Swapping residues in an antibody against an aldolase/epimerase domain protein

The target is a dihydroneopterin aldolase/epimerase domain-containing protein from Rhodospirillales.

Target sequence, whose residues appear without a prefix: MRLEARKWKKNCKWSLSLRATLELFGLELDVDIGTYQNDRAVSYKHVLDLTVSVDPALVLIKADKMSQVFDYDGLIESIEALGSGVSFETQEMLATVIVKLCAEYAEIQNLVVALRKISASDTRKKIGVTLSLDAGDLAQIRQQRA

Starting antibody Fv, numbered sequentially along its heavy (H:) and light (L:) chains: VH: DVQLQESGPSLVKPSQTLSLTCSVTGDSIAHKVWSWIRKFPGNRLEYMGYVLSPLVPEYNPSLKSRISITRDTSKNQYYLDLNSVTTEDTATYYCANNNFEYWGQGTLVTVSA VL: DIVLTQSPATLSVTPGNSVSLSCRASQSISNRLHWYQQKSHESPRLLIKYATTLESGIPSRFSGSGSGTDFTLSINSVETEDFGMYFCQQVRYFPATFGGGTKLEIK

Predicted starting complex, target first:
């Protein structure tokens, strides 16, 4: 739950109104969700858009070093791992799991998860769920047992 | 390249907790799905569950709340704890990676008074 | 849970002949079915993934077919090392489930 190495303590000069967000848009997930009928597979793409709010000091950095920014590569890898041998009945459960993966990162202060399924045969058919969590919501999730 | 190896006791008494370790070499366990499977006498296989991160395990409902799967990325190991075992938990236990391409050799655990 | 029914339970064959093993799912699982071989005292060995895709290092005499509820593993010209247990596994719905197995034995 807490990322010891990501703790950045500073005499930050920025006001509490300053916000920093990191965005991951258009991530295609190769997951099975209950979209199939009988002997036919209805092919859907599942696309994730993720917005995370972080301490502005992780964006307005003082030195050009990877150690001073949020390491989102691990988060992306964990989310992509859901496409291998893991299945869900609903988009809502997939979104819930993505929220839990994000909650493992103490640097994340607010979170928006937007998950859509897009028909491969008709790309105009888009169905999705959006979930927004604030710091209190994330704190409550971080207290949950696995 | 990836190798998995189960370790733990071969004999456990009823009502105790069965605890196993899977040691992984050739890949990091971080950010990947890692599974436990067991094979009963009579060749019946049961998928037990997986762990991806501390907040993201998933367990077979048949094991209810008796099961816990955890990991330690610093040791590159993941673990199975099965509480309140009975003789019906006697099986060969396997660890496996997410696409089931790599399996451990299996460890027989006998539950007997 | 999805029930996978494998048939026959035992299949006796003379080396050099061809065989087909059946796996039937209680509901559609698309192509999310894997086939394994397990010899005595060994771990399961993945043969076929996603119904039809041959795993790297598996002899081409193995092939898989089917989708939905009916799946077949075919072994063309059985060799002596092919005798053992064969399992199917579905991975469409959690928890993944396995068939009861088919024993392939020498006739």
């Amino acid at each position: 739950m807490r990322l010891e190495a990501r703790k950045w303590k500073k005499n930050c000069k920025w006001s509490l109104s300053l916000r920093a967000t990191l965005e991951l848009f258009g991530l295609e997930l190769d997951v099975d969700i209950g979209t199939y009928q009988n002997d036919r597979a209805v092919s859907y793409k599942h696309v994730l858009d993720l917005t995370v709010s972080v301490d502005p000091a992780l964006v307005l950095i003082k030195a050009d070093k990877m150690s001073q920014v949020f390491d989102y590569d691990g988060l992306i890898e964990s989310i992509e791992a859901l496409g291998s041998g893991v299945s869900f009945e609903t988009q809502e459960m997939l979104a819930t799991v993505i929220v839990k993966l994000c909650a493992e990162y103490a640097e994340i202060q607010n979170l928006v998860v937007a998950l859509r399924k897009i028909s491969a045969s008709d790309t105009r058919k888009k169905i999705g769920v959006t979930l927004s969590l604030d710091a209190g919501d994330l704190a409550q999730i971080r207290q949950q047992r696995a | 390249d990836v190798q998995l190896q189960e370790s733990g006791p071969s004999l456990v008494k009823p009502s105790q907790t069965l605890s196993l370790t899977c040691s992984v070499t050739g890949d990091s366990i971080a950010h990947k799905v890692w599974s436990w499977i067991r094979k009963f006498p009579g060749n019946r296989l049961e998928y037990m569950g997986y762990v991806l991160s501390p907040l993201v395990p998933e367990y077979n409902p048949s094991l209810k709340s008796r099961i816990s799967i955890t990991r330690d990325t610093s040791k590159n190991q993941y673990y199975l704890d099965l509480n309140s075992v009975t003789t019906e938990d006697t099986a060969t236990y396997y660890c496996a990676n997410n696409n089931f391409e790599y399996w451990g050799q299996g460890t027989l655990v006998t539950v007997s008074a | 849970d999805i029930v996978l029914t494998q048939s026959p339970a035992t299949l006796s064959v003379t080396p050099g002949n061809s065989v087909s093993l059946s796996c039937r799912a209680s509901q559609s699982i698309s192509n999310r079915l894997h086939w394994y071989q397990q010899k005595s005292h060994e771990s399961p060995r993945l043969l076929i993934k996603y119904a039809t895709t041959l795993e790297s290092g598996i002899p081409s005499r193995f092939s898989g077919s089917g989708s939905g509820t009916d799946f077949t593993l075919s072994i063309n010209s059985v060799e002596t090392e092919d005798f053992g247990m064969y399992f199917c596994q579905q991975v469409r719905y959690f928890p993944a489930t396995f068939g009861g197995g088919t024993k392939l034995e020498i006739k």

All structures and binding outcomes here come from computational predictions of the complex, not from measurements.

Problem 1. The starting design is the first template, or running best. L:Val91 grazes Asp32, the L:Phe94 backbone hydrogen-bonds to Ser87, and L:Ala96 makes no lasting contact. What does L:V91I/L:F94E/L:A96P do?

Solution. It outperforms the start in silico and becomes the template. L:Glu94 keeps the backbone bond and also rests against Ser87, L:Ile91 brushes Asp32 and Gly85, and L:Arg92 leaves Tyr36. A closer fit around Ser87 may help, but no single swap can be credited.

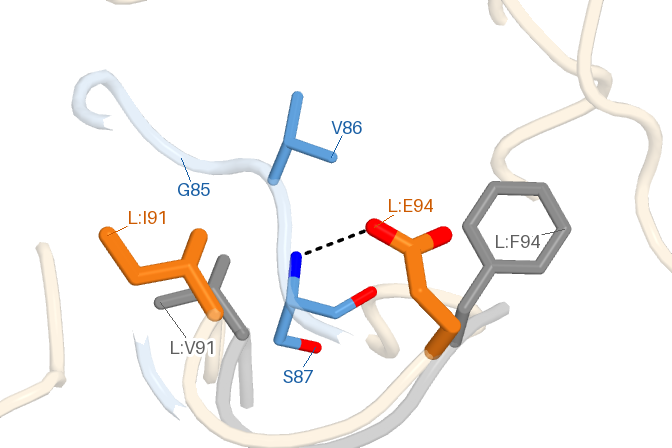
L:F94E/L:V91I beside Gly85, Val86 and Ser87, with old side chains gray, new ones orange and target residues blue. These views use one predicted model apiece and draw its polar contacts as dashes; the description keeps to bonds found in a majority of the models.

Problem 2. H:Ser53 lies against Glu104 and hydrogen-bonds to it. How does H:S53Y fare?

Solution. It underperforms sharply in silico and is dropped. No reliable binding arrangement emerges, perhaps because an aromatic ring cannot fit where serine's small hydroxyl meets the carboxylate.

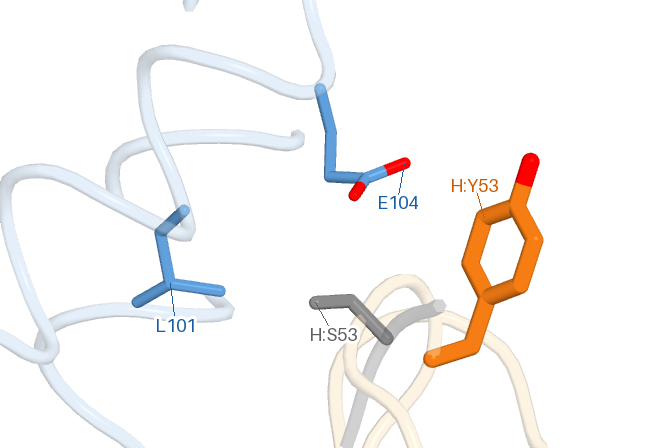
H:S53Y beside Leu101 and Glu104.

Problem 3. L:Glu55 has no steady contact with the target. What follows from L:E55Q?

Solution. Predicted binding is about the same, so the template stays. Glutamine finds no partner either, suggesting that this charge matters little.

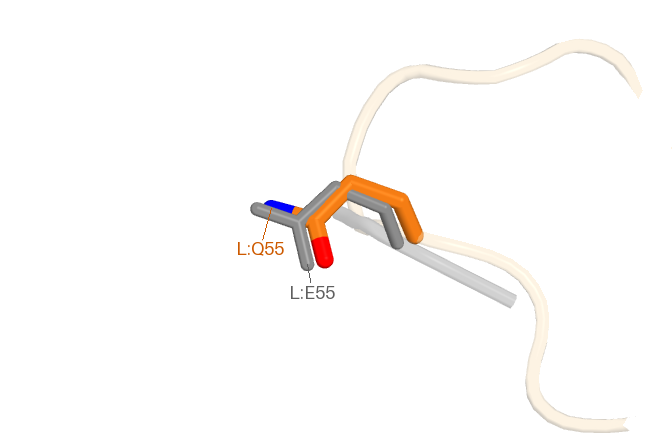
L:E55Q, with no target residue near enough to draw.

Problem 4. L:Asn31 also lacks a consistent target partner. What does L:N31D do?

Solution. It roughly matches the template in silico and is not kept. The added carboxylate stays unengaged, which probably explains the tolerance.

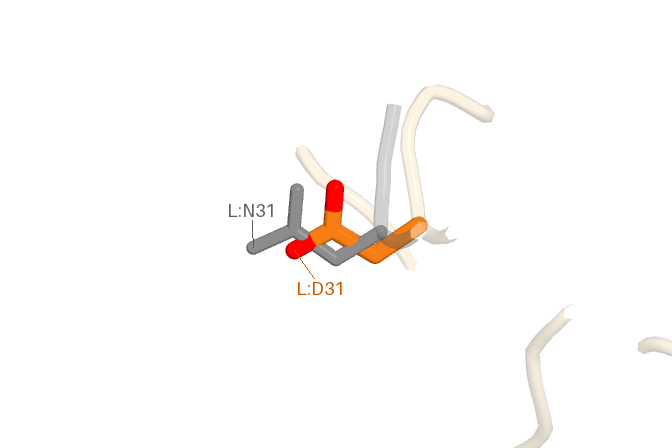
L:N31D, with no target residue in drawing range.

Problem 5. H:His31 nestles against Gly74, Glu77 and Ser78 on a target helix, hydrogen-bonding to Ser78 and the Gly74 backbone. What happens with H:H31Y?

Solution. The variant is expected to be a much weaker binder and is discarded. Its placement is uncertain. Tyrosine presumably cannot reproduce the hydrogen-bond geometry of the compact imidazole ring.

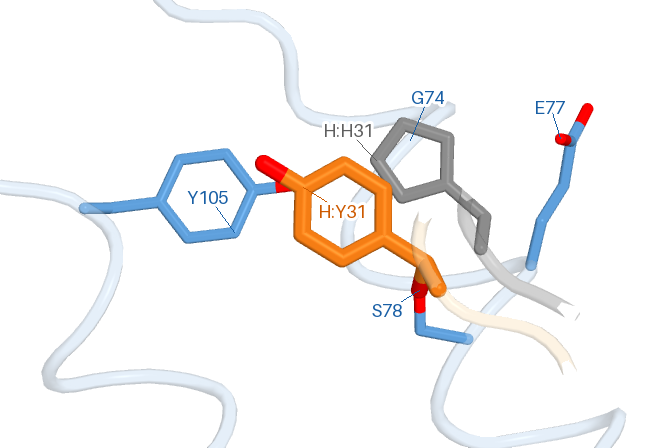
H:H31Y beside Gly74, Glu77, Ser78 and Tyr105.

Problem 6. H:Leu55, in CDR-H2, touches Lys100, Ala103, Glu104, Gln144 and Arg145, and its backbone hydrogen-bonds to Glu104. How does H:L55Y compare?

Solution. It falls far below the template in silico and is set aside. The complex cannot be modelled with confidence. Leucine may fit among the hydrocarbon portions of these side chains in a way that a broad ring cannot.

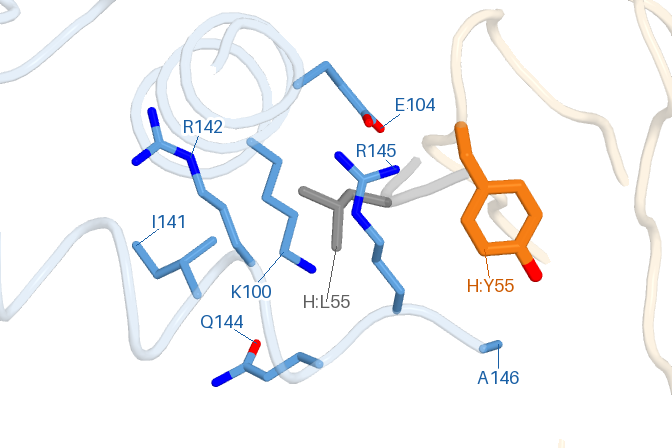
H:L55Y overlaid on the earlier pose, near Lys100, Glu104 and Arg145.

Problem 7. H:Phe100 and H:Glu101, in CDR-H3, make no steady contacts. L:Arg92 touches Asp32, hydrogen-bonds to the Gly34 backbone, and bonds through its own backbone to Ser87. What does H:F100D/H:E101H/L:R92K do?

Solution. This design is expected to be a stronger binder and is the new template. L:Lys92 forms a salt bridge with Asp32, while the new heavy-chain residues remain unengaged. H:Val33 gains Val86, and H:Asn98 meets Gly85 and bonds to its backbone. Arginine's hydrogen bonds go, as do the L:Glu94 backbone bond to Ser87 and the H:Leu55 contact with Lys100. The gains plausibly outweigh these losses, though the round isolates no swap.

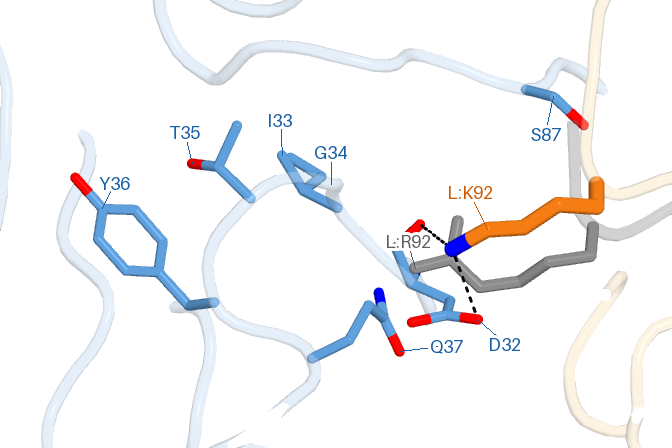
L:R92K beside Asp32, Gly34, Tyr36 and Ser87.

Problem 8. H:Leu52 sits against Ser78, Leu82 and Leu101 on the target's helices. What comes of H:L52Y?

Solution. It underperforms heavily in silico, leaving the template unchanged. Tyrosine bonds to the Ser78 backbone and touches Leu82 and Val86, but the antibody shifts. H:Lys32 gains a salt bridge to Glu77, H:Asp27 comes near that same negative charge, and H:Ser53 and H:Pro54 lose their packing against Glu104. The larger ring seems to displace the loop from a greasy patch suited to leucine.

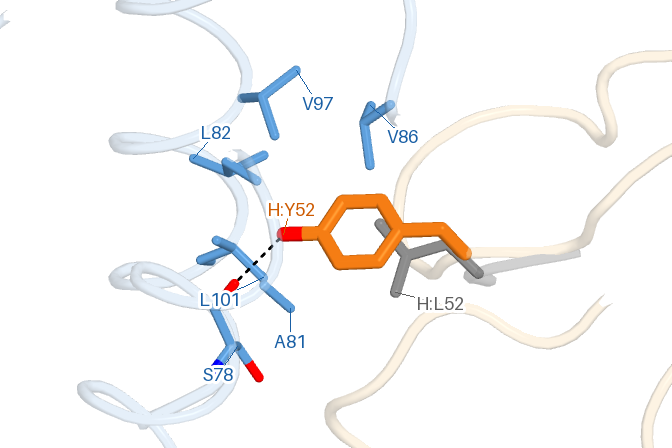
H:L52Y near Ser78, Leu82, Val86 and Leu101, with the old binder overlaid on the new pose.

Problem 9. H:Tyr50 touches Val86, H:Leu55 contacts Ala103, Glu104 and Arg145, and the L:Ile91 backbone bonds to Ser87. How does H:Y50R/H:L55V/L:I91E fare?

Solution. Far weaker binding is predicted, and the swaps are dropped. No dependable pose results. New charges at the interface or the shorter valine could be responsible, but their effects cannot be separated.

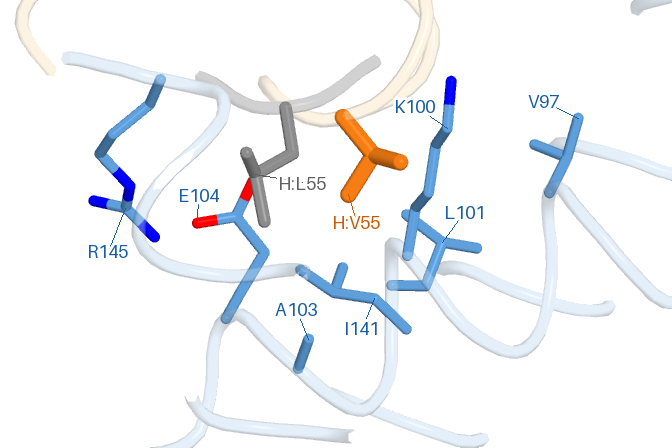
H:L55V overlaid on the earlier pose, near Ala103, Glu104 and Arg145.

Problem 10. H:Leu55 lies against Ala103, acidic Glu104 and basic Arg145. What does H:L55E do?

Solution. It underperforms by a wide margin in silico and is not kept. Glutamate retains the backbone bond to Glu104 and forms a salt bridge with Arg145. However, H:Ser53 and H:Pro54 no longer press against Glu104, and H:Val56 loses Lys100. A new charge pair apparently cannot repay looser packing across the loop.

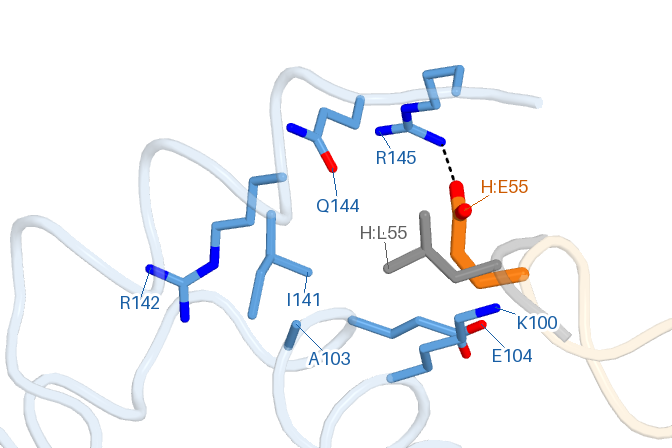
H:L55E beside Lys100, Glu104 and Arg145.

Problem 11. H:Pro54 rests on Glu104. What follows from H:P54G?

Solution. A much weaker binder is expected, so proline stays. The variant has no convincing docked position. Glycine removes the ring's contact surface and probably loosens a turn that proline holds in shape.

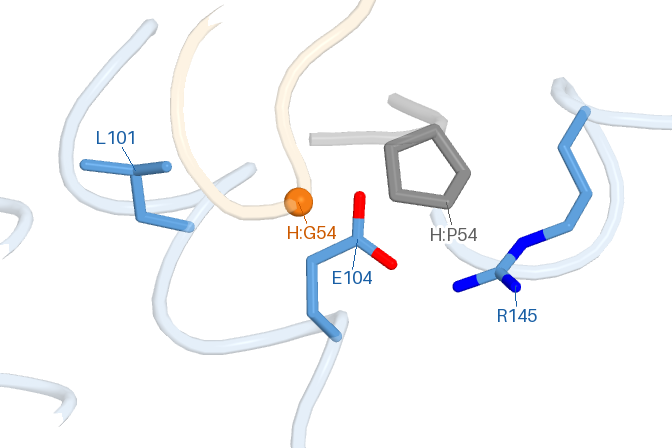
H:P54G overlaid on the earlier pose, near Leu101, Glu104 and Arg145.

Problem 12. H:Leu55 adds a backbone bond with Glu104 to its packing, H:Asn98 bonds to the Gly85 backbone, and L:Tyr50 skims Asp30 and Ser84. How does H:L55P/H:N98V/L:Y50D compare?

Solution. In silico it greatly underperforms the template, which stands. Its contacts cannot be reliably assigned. Proline lacks a backbone NH, valine has no side-chain amide, and aspartate could repel Asp30, so any of them might contribute.

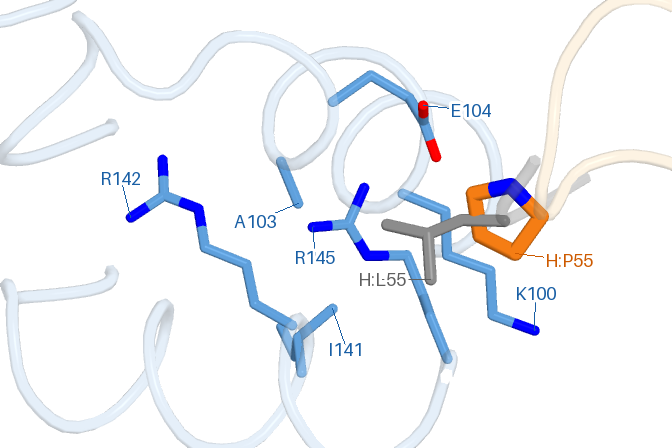
H:L55P beside Ala103, Glu104 and Arg145.

Problem 13. H:His31 hydrogen-bonds to Gly74 and Ser78, H:Ser53 to Glu104, and H:Asn98 to Gly85. What happens with H:H31V/H:S53Y/H:N98H?

Solution. Predicted binding drops steeply, and the variant is discarded. No trustworthy pose is found. H:S53Y alone has a similar effect in round 2 and may suffice here, so little can be inferred about its companions.

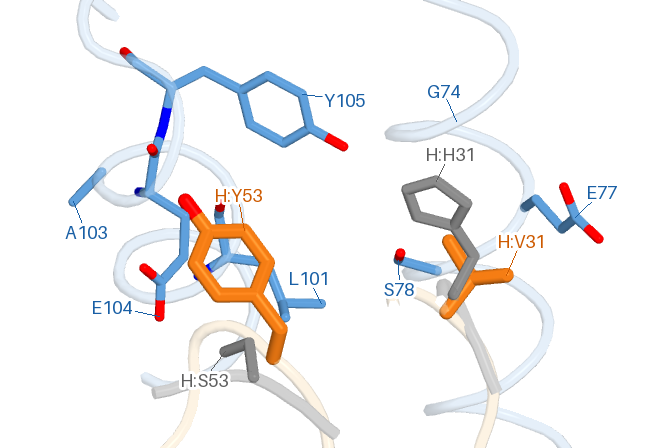
H:H31V/H:S53Y overlaid on the earlier pose, near Gly74, Ser78 and Glu104.

Problem 14. H:Pro57, in CDR-H2, has no steady target contact in the template. What does H:P57I do?

Solution. It outperforms the template in silico and replaces it. Isoleucine makes no lasting contact either, so direct interactions do not explain the gain. H:Val33 picks up Gly85 and H:Leu55 regains Lys100, hinting that the neighbouring backbone settles differently.

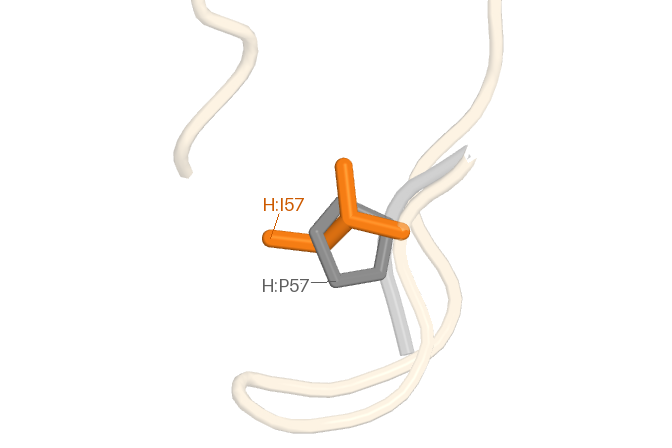
H:P57I, with no target residue close enough to show.

Problem 15. L:Tyr50 now hydrogen-bonds to Asp30. How does L:Y50K fare?

Solution. The two designs perform about equally in silico, and tyrosine stays. Lysine forms a salt bridge with Asp30, apparently trading one polar interaction for another of similar worth.

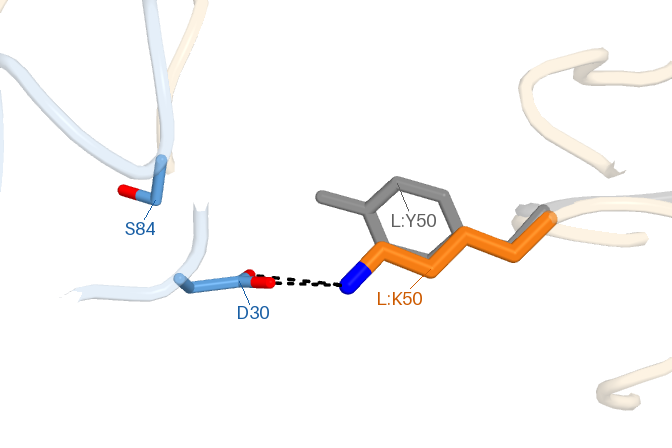
L:Y50K beside Asp30 and Ser84.

Problem 16. H:Pro54 and H:Leu55 both touch Glu104 and Arg145, with the leucine also reaching Lys100 and Ala103. H:Asn98 bonds to Gly85. What comes of H:P54H/H:L55K/H:N98H?

Solution. It is expected to be a far weaker binder and is dropped. H:His54 and H:Lys55 bond to Glu104 through their backbones, and the lysine also bonds to the backbones of Ile141, Arg142 and Gln144. Yet H:His98 disengages, and packing is lost between H:Val33 and Gly85, H:Ser53 and Glu104, and H:Val56 and Lys100. The added bonds seem not to offset the poorer fit, though no swap can be singled out.

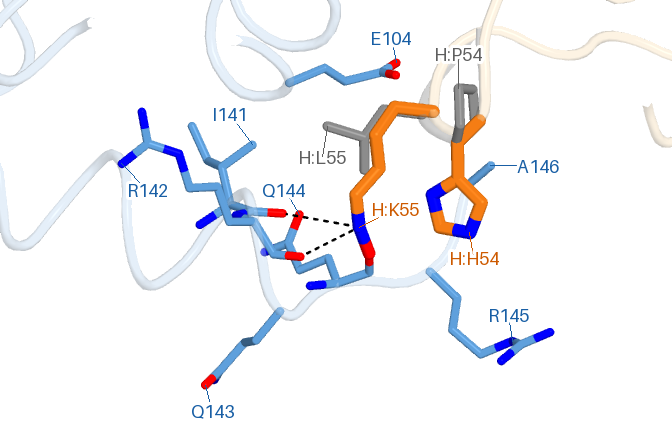
H:L55K/H:P54H beside Glu104, Ile141, Arg142 and Gln144.

The best design is the template from round 14, carrying H:P57I/H:F100D/H:E101H and L:V91I/L:R92K/L:F94E/L:A96P. It far outperforms the start in silico, and its interface is predicted with confidence.

Final sequence: VH: DVQLQESGPSLVKPSQTLSLTCSVTGDSIAHKVWSWIRKFPGNRLEYMGYVLSPLVIEYNPSLKSRISITRDTSKNQYYLDLNSVTTEDTATYYCANNNDHYWGQGTLVTVSA VL: DIVLTQSPATLSVTPGNSVSLSCRASQSISNRLHWYQQKSHESPRLLIKYATTLESGIPSRFSGSGSGTDFTLSINSVETEDFGMYFCQQIKYEPPTFGGGTKLEIK

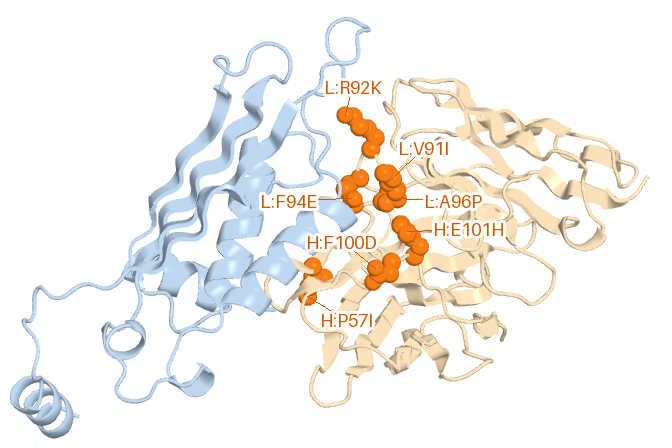
The whole final complex, with the target pale blue, the binder pale orange and side chains changed from the start as orange spheres.

Against the target's helices, the predictions favor a close-fitting heavy chain. That means histidine at H:31 for Gly74 and Ser78, leucine at H:52 for Leu82 and Leu101, and a small hydroxyl at H:53 for Glu104. Rigid H:Pro54 and aliphatic H:Leu55 fit against Glu104 and Arg145. H:Val33, H:Tyr50 and H:Val56 add hydrophobic contact, while H:Asn98 and H:Asn99 hydrogen-bond to the stretch from Ala81 to Gly85, although none of these is tested alone.

On the light chain, the favored design offers positive charges or hydrogen-bond donors to Asp30 and Asp32, through L:Ser30, L:Arg32, L:Lys92 and L:Tyr50, where lysine serves about as well. L:Ile91 and L:Glu94 hydrogen-bond to Ser87. Away from direct contact, isoleucine is preferred to proline at H:57.

The predictions disfavor tyrosine at H:31, H:52, H:53 or H:55, glycine at H:54, and glutamate at H:55. They favor preserving the packing of CDR-H2 over gaining a salt bridge or hydrogen bond at its expense.